# Nanobody mutations against a fibronectin type-III domain

The target was a fibronectin type-III domain-containing protein from Chondrichthyes.

Target sequence: HCYLTRLLFLHPEPPDTPTNVQLSVTSSTSLTVTFEEPLCVNSAIVTRYKVEWSCHKDFTPLCGVIIMHNLSTLNCPITGLLTGKEYYIRVSAANMKGWGAPQASTPPFAAPSSE

Starting nanobody, numbered sequentially along the chain: QVQLVESGGGSVQAGGSLRLSCAASGNTSSIGFMGWFRQAPGKEREGVAALLTGEGDTYYADSVKGRFTVSLDNAKNTVYLQMNSLKPEDTALYYCAAQRRSDTYYFFNEAYFDYWGQGTQVTVSA

In silico complex, binder last:
């Protein structure tokens, strides 16, 4: 579907959202997000991912960012977080044309906690 | 080693504008994230605005969004904070701070900033 339309025009655009963006608690001060590649990379190779987190549902302001250049594992620990504080996470992919739209995690937020 | 020197502080009436500068020197290629914190009297130091030096993305605290703009002049290794529509509650000591180049940046958690300037005072009178 997306390949046929985009390939015919040869117009690279930023990638679609990452898929299957899952959020889990991994310690009293850390969360981990895992995700999969976008369904459509829009005629250019994905070169990096951006993981952003915030204490606010609208991501304003952000609390931090991780830029992932190593694409062999789409598993991103987020450390240095406050125990019991709720964080929202979203992930974006980029190619040579820049960053695509972000995809929020499922569940939409989590708070680091000890087991 | 990196050194950060702020300038451009001063006194201004509410509604006015100021532009702060932060000149970086030393091993500036090792810097990946730069920004501004401020500390008002009797309050905790808080993040104001910051940018990724490589990507150029900018980030702002809610209290300054739409009024302040952070920018980078790579040729001069200088980060600017343009402050418009200033309010008395913007009165504070403003610090430039930077994180070393990494794949992870914490925007407004001061424990993760490796380099700090000495601060420049901004005073906004009613």
């Amino acid at each position: 579907h997306c390949y046929l339309t985009r390939l015919l025009f040869l117009h690279p655009e930023p990638p679609d959202t990452p898929t299957n963006v899952q959020l889990s608690v991994t310690s009293s001060t850390s969360l981990t997000v895992t995700f999969e590649e976008p369904l459509c990379v829009n005629s250019a190779i994905v070169t990096r991912y951006k993981v952003e987190w915030s204490c606010h549902k609208d991501f304003t302001p952000l609390c931090g960012v991780i830029i992932m250049h190593n694409l062999s594992t789409l598993n991103c620990p987020i450390t240095g977080l406050l125990t019991g504080k709720e964080y929202y996470i979203r992930v974006s992919a980029a190619n040579m044309k820049g960053w695509g739209a972000p995809q929020a995690s499922t569940p939409p937020f989590a708070a680091p906690s000890s087991e | 080693q990196v050194q950060l020197v702020e300038s451009g502080g001063g006194s201004v009436q509410a509604g006015g504008s100021l532009r702060l500068s932060c000149a970086a020197s030393g091993n500036t290629s090792s810097i990946g994230f730069m920004g501004w914190f401020r500390q008002a009297p009797g309050k905790e130091r808080e993040g104001v605005a910051a940018l990724l030096t490589g990507e150029g993305d900018t980030y702002y605290a809610d209290s300054v969004k739409g009024r302040f703009t952070v920018s980078l002049d790579n040729a001069k290794n200088t980060v600017y904070l343009q402050m418009n529509s200033l309010k008395p509650e913007d009165t504070a000591l403003y610090y430039c701070a930077a994180q070393r180049r990494s794949d992870t940046y914490y925007f407004f958690n001061e424990a993760y900033f490796d380099y700090w300037g000495q601060g420049t005072q901004v005073t906004v009178s009613a």

All structures and binding effects described here were computed, not measured.

## Y105M

The binder's Tyr105, in CDR3, lay against the target's Val65 and shared a backbone hydrogen bond with it. Methionine was predicted to be neutral and was not kept. The backbone bond moved to target Ile67, suggesting that the loop could pair with this strand in more than one way.

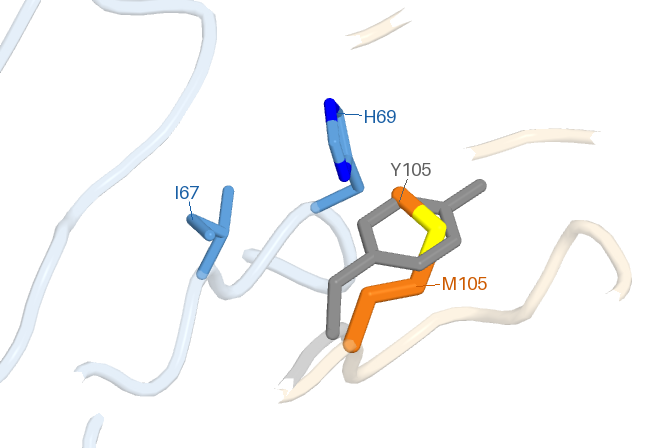
Y105M near target Ile67 and His69, with the old binder overlaid on the new pose (old side chain gray, new orange, target blue). These views use one predicted model apiece and draw its polar contacts as dashes; the text follows the consensus of the predictions, so the two can differ.

## D103T + Y105F + Y106S

In CDR3, Asp103 and Tyr105 paired with the target backbone at Ile67 and Val65, while Tyr106 touched target Trp53 and hydrogen-bonded to Thr79. Computed binding held level, and the starting design remained the current lead. The pose shifted: the three new residues bonded to the target backbone at His69, Ile67 and Val65, respectively, perhaps offsetting the lost tyrosine contacts.

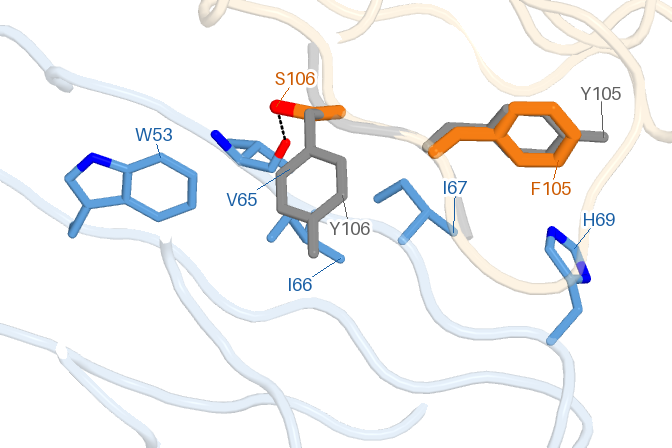
Y106S and Y105F by target Trp53, Val65, Ile67 and His69, with the old binder overlaid on the new pose.

## E55G + D103S + T104D

The binder's Glu55, in CDR2, formed a salt bridge with target Arg48 and touched Trp99. Its Asp103 and Thr104 met target Ile67 and Ile66. This design was predicted to bind worse and was dropped. It could not be placed reliably on the target, leaving the cause unresolved.

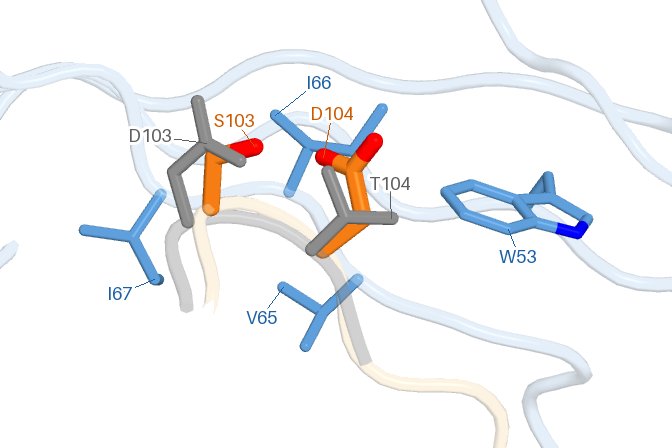
D103S and T104D overlaid on the earlier pose, beside target Trp53, Ile66 and Ile67.

## L52I + E55H

In CDR2, Leu52 grazed target Val65, and Glu55 paired with target Arg48. The two mutations were predicted to be neutral together and were not adopted. Ile52 brushed target Val65 and Ile67, and His55 brushed Ile67 and Trp99, so the salt bridge appeared dispensable in this combination.

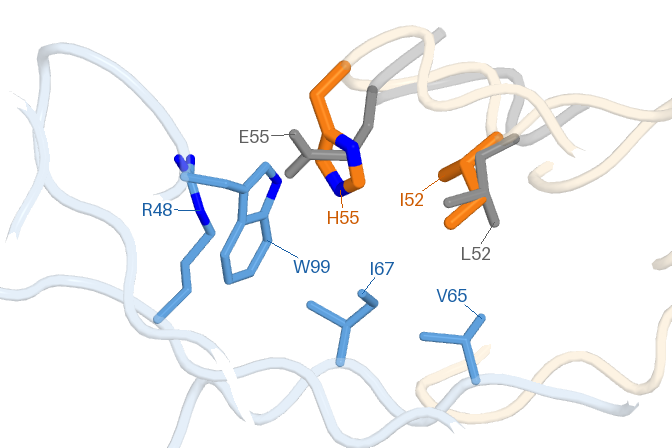
E55H and L52I among target Arg48, Val65, Ile67 and Trp99.

## Y105W + Y112N

The binder's Tyr105 rested on target Val65, while Tyr112, later in CDR3, only skimmed target Gly80. Computed binding hardly moved, and the current lead stood. Trp105 kept the backbone bond to Val65, Asn112 made no lasting contact, and Glu55 lost its salt bridge. Position 105 seemed to contribute mainly through its backbone.

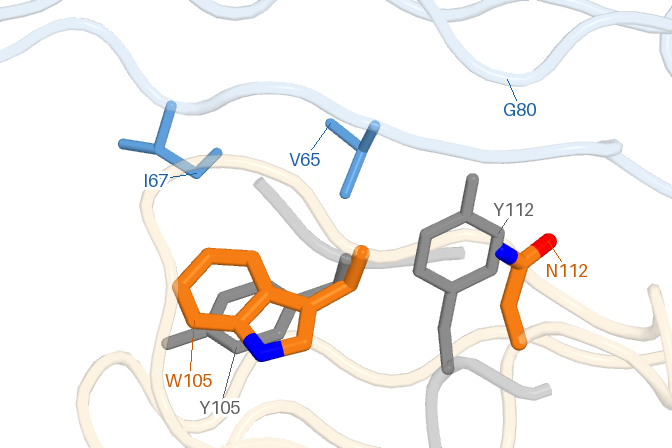
Y105W and Y112N with target Val65, Ile67 and Gly80.

## D103M

The binder's Asp103 engaged target Ile67 through a backbone hydrogen bond. With methionine, the modelled interface improved, and this design became the current lead. Met103 retained the bond and added contact with target Ile66, a nonpolar neighbor that plausibly suited it better than a short carboxylate.

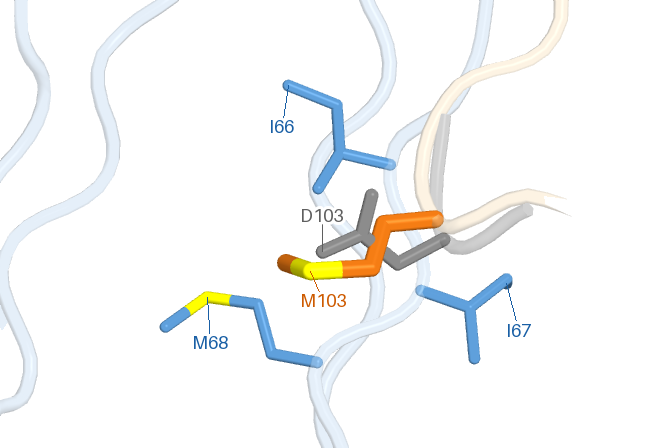
D103M beside target Ile66, Ile67 and Met68.

## Y59D + T104V

The binder's Tyr59, in CDR2, leaned on target Leu62, and Thr104 on target Ile66. Computed binding went down sharply, and both mutations were discarded. Val104 reached target Trp53, and Asp59 touched Pro61 and Leu62. However, binder Asp57 now sat near the like-charged target Glu52, and binder Tyr106 lost part of its hold on Thr79. Those changes may explain the decline, though neither mutation was tested alone.

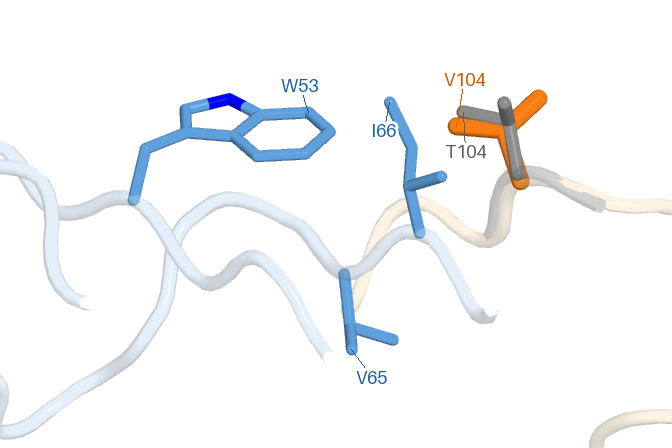
T104V with target Trp53, Val65 and Ile66.

## T104I

The binder's Thr104 lay against target Ile66. Isoleucine was predicted to be beneficial and joined Met103 in the current lead. It contacted both Ile66 and Trp53 of the target, while binder Tyr106 gained Gly80 and Met103 lost Ile66. The larger hydrocarbon side chain probably filled this nonpolar patch more completely.

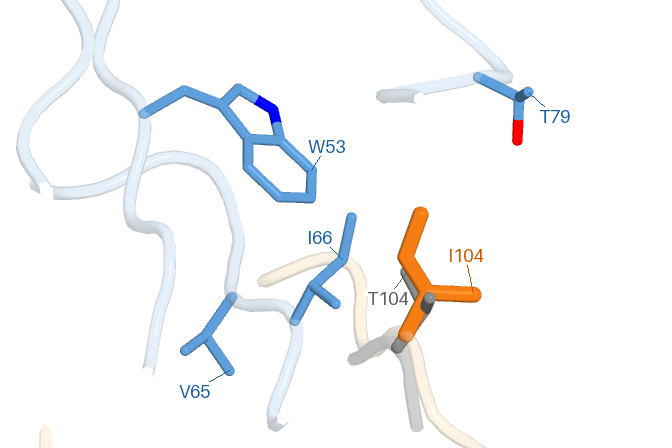
T104I among target Trp53, Val65, Ile66 and Thr79.

## F33L + M103E + F107L

The binder's Phe33, in CDR1, had no persistent target contact, and Met103 paired with the backbone of target Ile67. Phe107, in CDR3, covered target Leu62 through Val65 and bonded to the Cys63 backbone. The design was predicted to bind better, and all three mutations were carried forward.

Leu33 stayed clear of the target, Glu103 kept its backbone bond, and Leu107 kept everything except the Val65 contact. Binder framework residue Asp62 regained contact with target Thr60. These small differences did not explain the gain or single out a mutation.

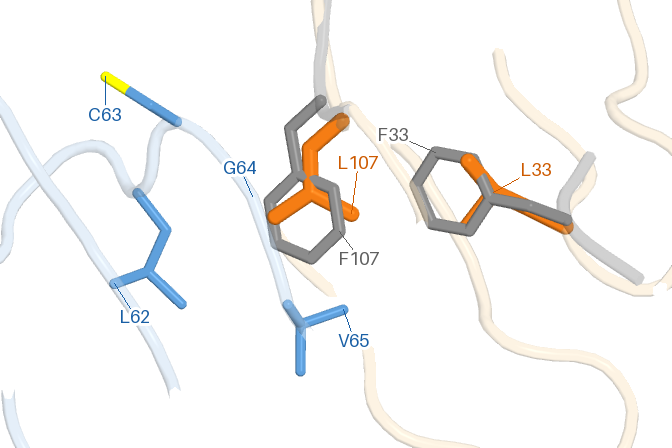
F107L and F33L, shown with target Leu62, Cys63, Gly64 and Val65.

## Y106P

The binder's Tyr106 touched target Trp53, Thr79 and Gly80, with hydrogen bonds to Thr79. The modelled interface deteriorated with proline, which was rejected. The binder took a different pose, in which Pro106 met only target Ile66. Losing the ring and hydroxyl, along with stiffening the loop, was the likely cost.

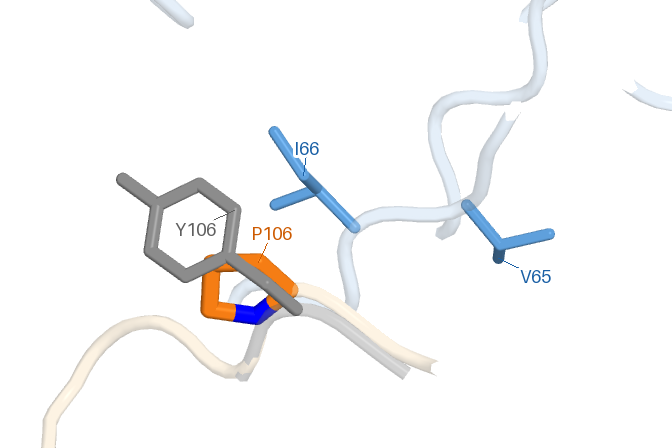
Y106P near target Val65 and Ile66, with the old binder overlaid on the new pose.

## E103N

The binder's Glu103 shared a backbone bond with target Ile67. Asparagine left computed binding essentially unchanged, so glutamate stayed. The bond persisted, and charge at this position seemed to matter little.

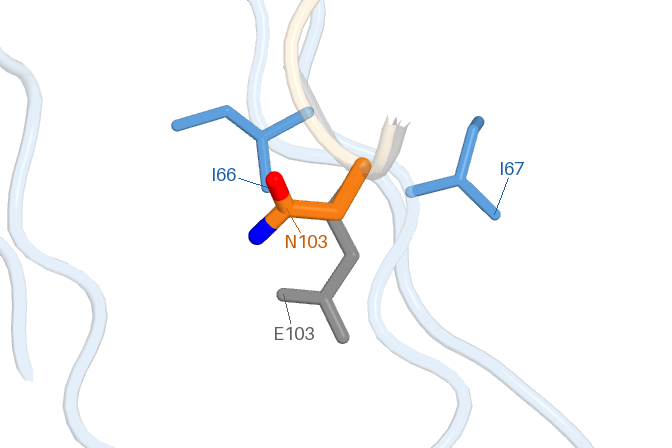
E103N beside target Ile66 and Ile67.

## Y59Q + I104R + F108G

The binder's Tyr59 contacted target Leu62, Ile104 contacted Trp53 and Ile66, and Phe108, in CDR3, contacted Pro61. The combination was predicted to be deleterious and was set aside. Gln59 hydrogen-bonded to target Leu62, and Arg104 to Pro77 and Thr79, but Arg104 lost Trp53 and Gly108 touched nothing consistently. Binder Asp57 again approached target Glu52. The new polar bonds apparently could not repay the lost nonpolar contact and possible repulsion.

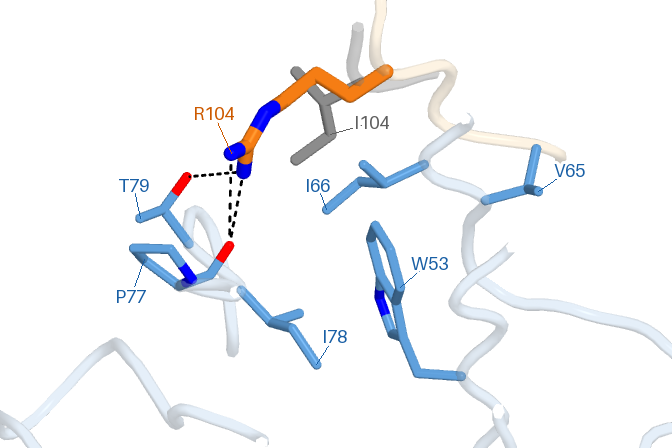
I104R with target Trp53, Ile66, Pro77 and Thr79.

## I104V + Y106S

The binder's Ile104 and Tyr106 both touched target Trp53, and also reached Ile66 and Thr79, respectively. Computed binding went down, leaving the current lead in place. In a shifted pose, both smaller residues merely grazed the target strand around Ile66. Binder Glu55 lost Arg48, and Asp57 switched to it from Lys50. Shrinking both side chains probably undid their joint hold on Trp53, although Ser106 had been tolerated in an earlier combination.

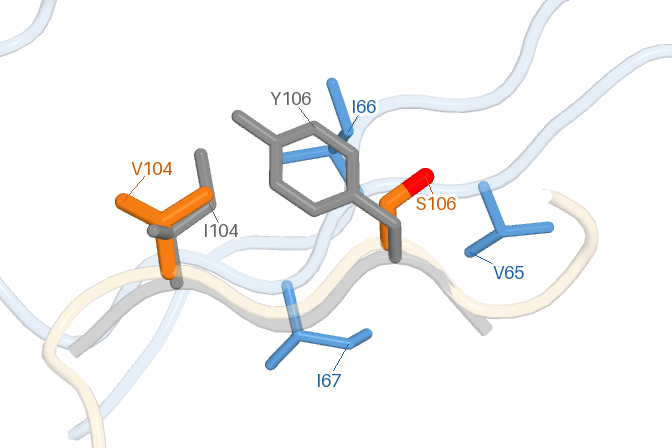
Y106S and I104V near target Val65, Ile66 and Ile67, with the old binder overlaid on the new pose.

## Y112F

The binder's Tyr112 made glancing contact with target Gly80. Phenylalanine was predicted to be neutral and was not retained. It made the same faint contact, suggesting that the hydroxyl added little.

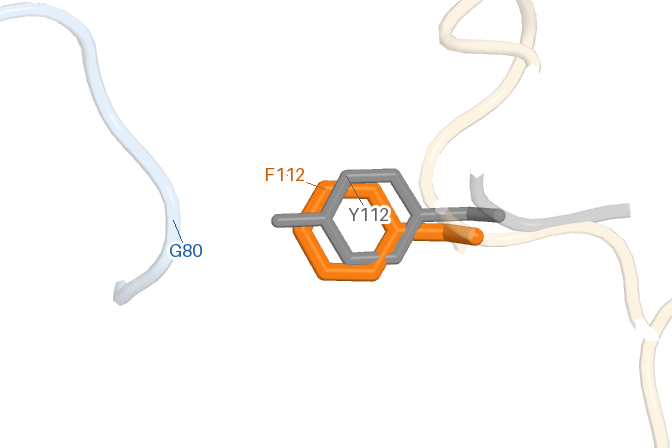
Y112F near target Gly80.

## E55S

The binder's Glu55 lay against target Arg48 and formed a salt bridge with it. The serine design was predicted to bind far worse and was abandoned. Ser55 had no stable target contact. Since histidine had been tolerated alongside L52I, lost reach probably mattered as well as lost charge.

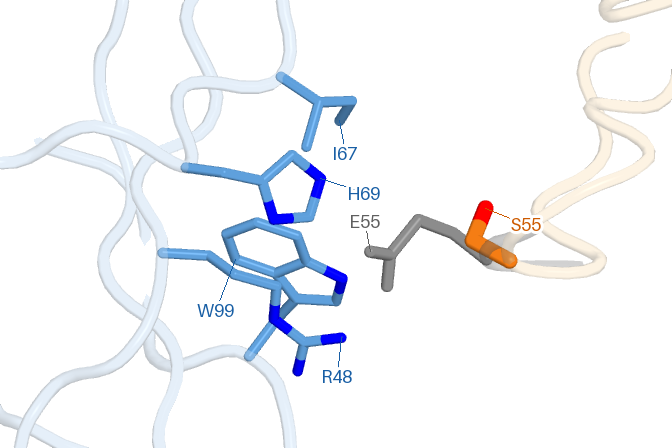
E55S with target Arg48, Ile67, His69 and Trp99.

## E55L

Leucine replaced the same binder glutamate, the partner of target Arg48. The modelled interface deteriorated, and Glu55 remained. Leu55 touched target Arg48 and Ile67 but could form no salt bridge. Its bulk may have made it less costly than serine, while still lacking a polar group to suit arginine.

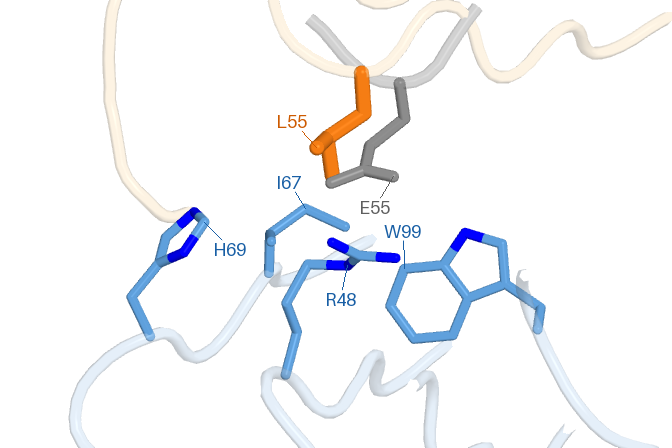
E55L with target Arg48, Ile67, His69 and Trp99.

## A111K + F113Y

Neither Ala111 nor Phe113, in the binder's CDR3, touched the target consistently. Computed binding went up, and the design became the current lead. The new residues also lacked lasting contacts, so the interface offered no explanation; an effect on loop shape was possible.

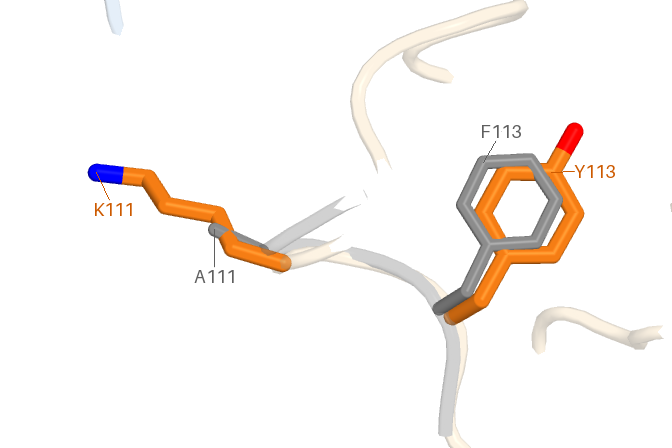
A111K and F113Y, with no target residue close enough to be drawn.

## The final design

The best design carried F33L + D103E + T104I + F107L + A111K + F113Y. It was predicted to bind far better than the starting nanobody, with a confidently modelled interface.

Final sequence: QVQLVESGGGSVQAGGSLRLSCAASGNTSSIGLMGWFRQAPGKEREGVAALLTGEGDTYYADSVKGRFTVSLDNAKNTVYLQMNSLKPEDTALYYCAAQRRSEIYYLFNEKYYDYWGQGTQVTVSA

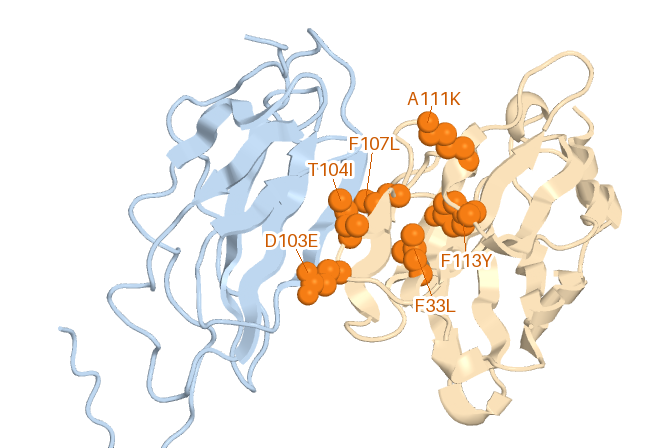
The final complex, with the target pale blue, the binder pale orange and the side chains that differ from the start as orange spheres.

## What the target wants from a binder

The predictions favored a CDR3 whose residues 103, 105 and 107 paired backbone to backbone with target Ile67, Val65 and Cys63. These binder positions accepted varied side chains, although methionine outperformed aspartate at 103. Between them, side chains mattered more: isoleucine at 104 covered target Trp53 and Ile66, and tyrosine at 106 combined contact with Trp53 and hydrogen bonds to Thr79.

In CDR2, the predictions favored keeping Glu55 opposite target Arg48 and Tyr59 against target Leu62. Binder Asp57 paired with Lys50 and Leu52 touched Val65, though neither was mutated alone.

The predictions argued against serine or leucine at binder position 55, proline at 106, and shrinking 104 and 106 together. Polar replacements at 59 also warranted caution: both came in combinations predicted to bind worse, and both coincided with binder Asp57 approaching target Glu52.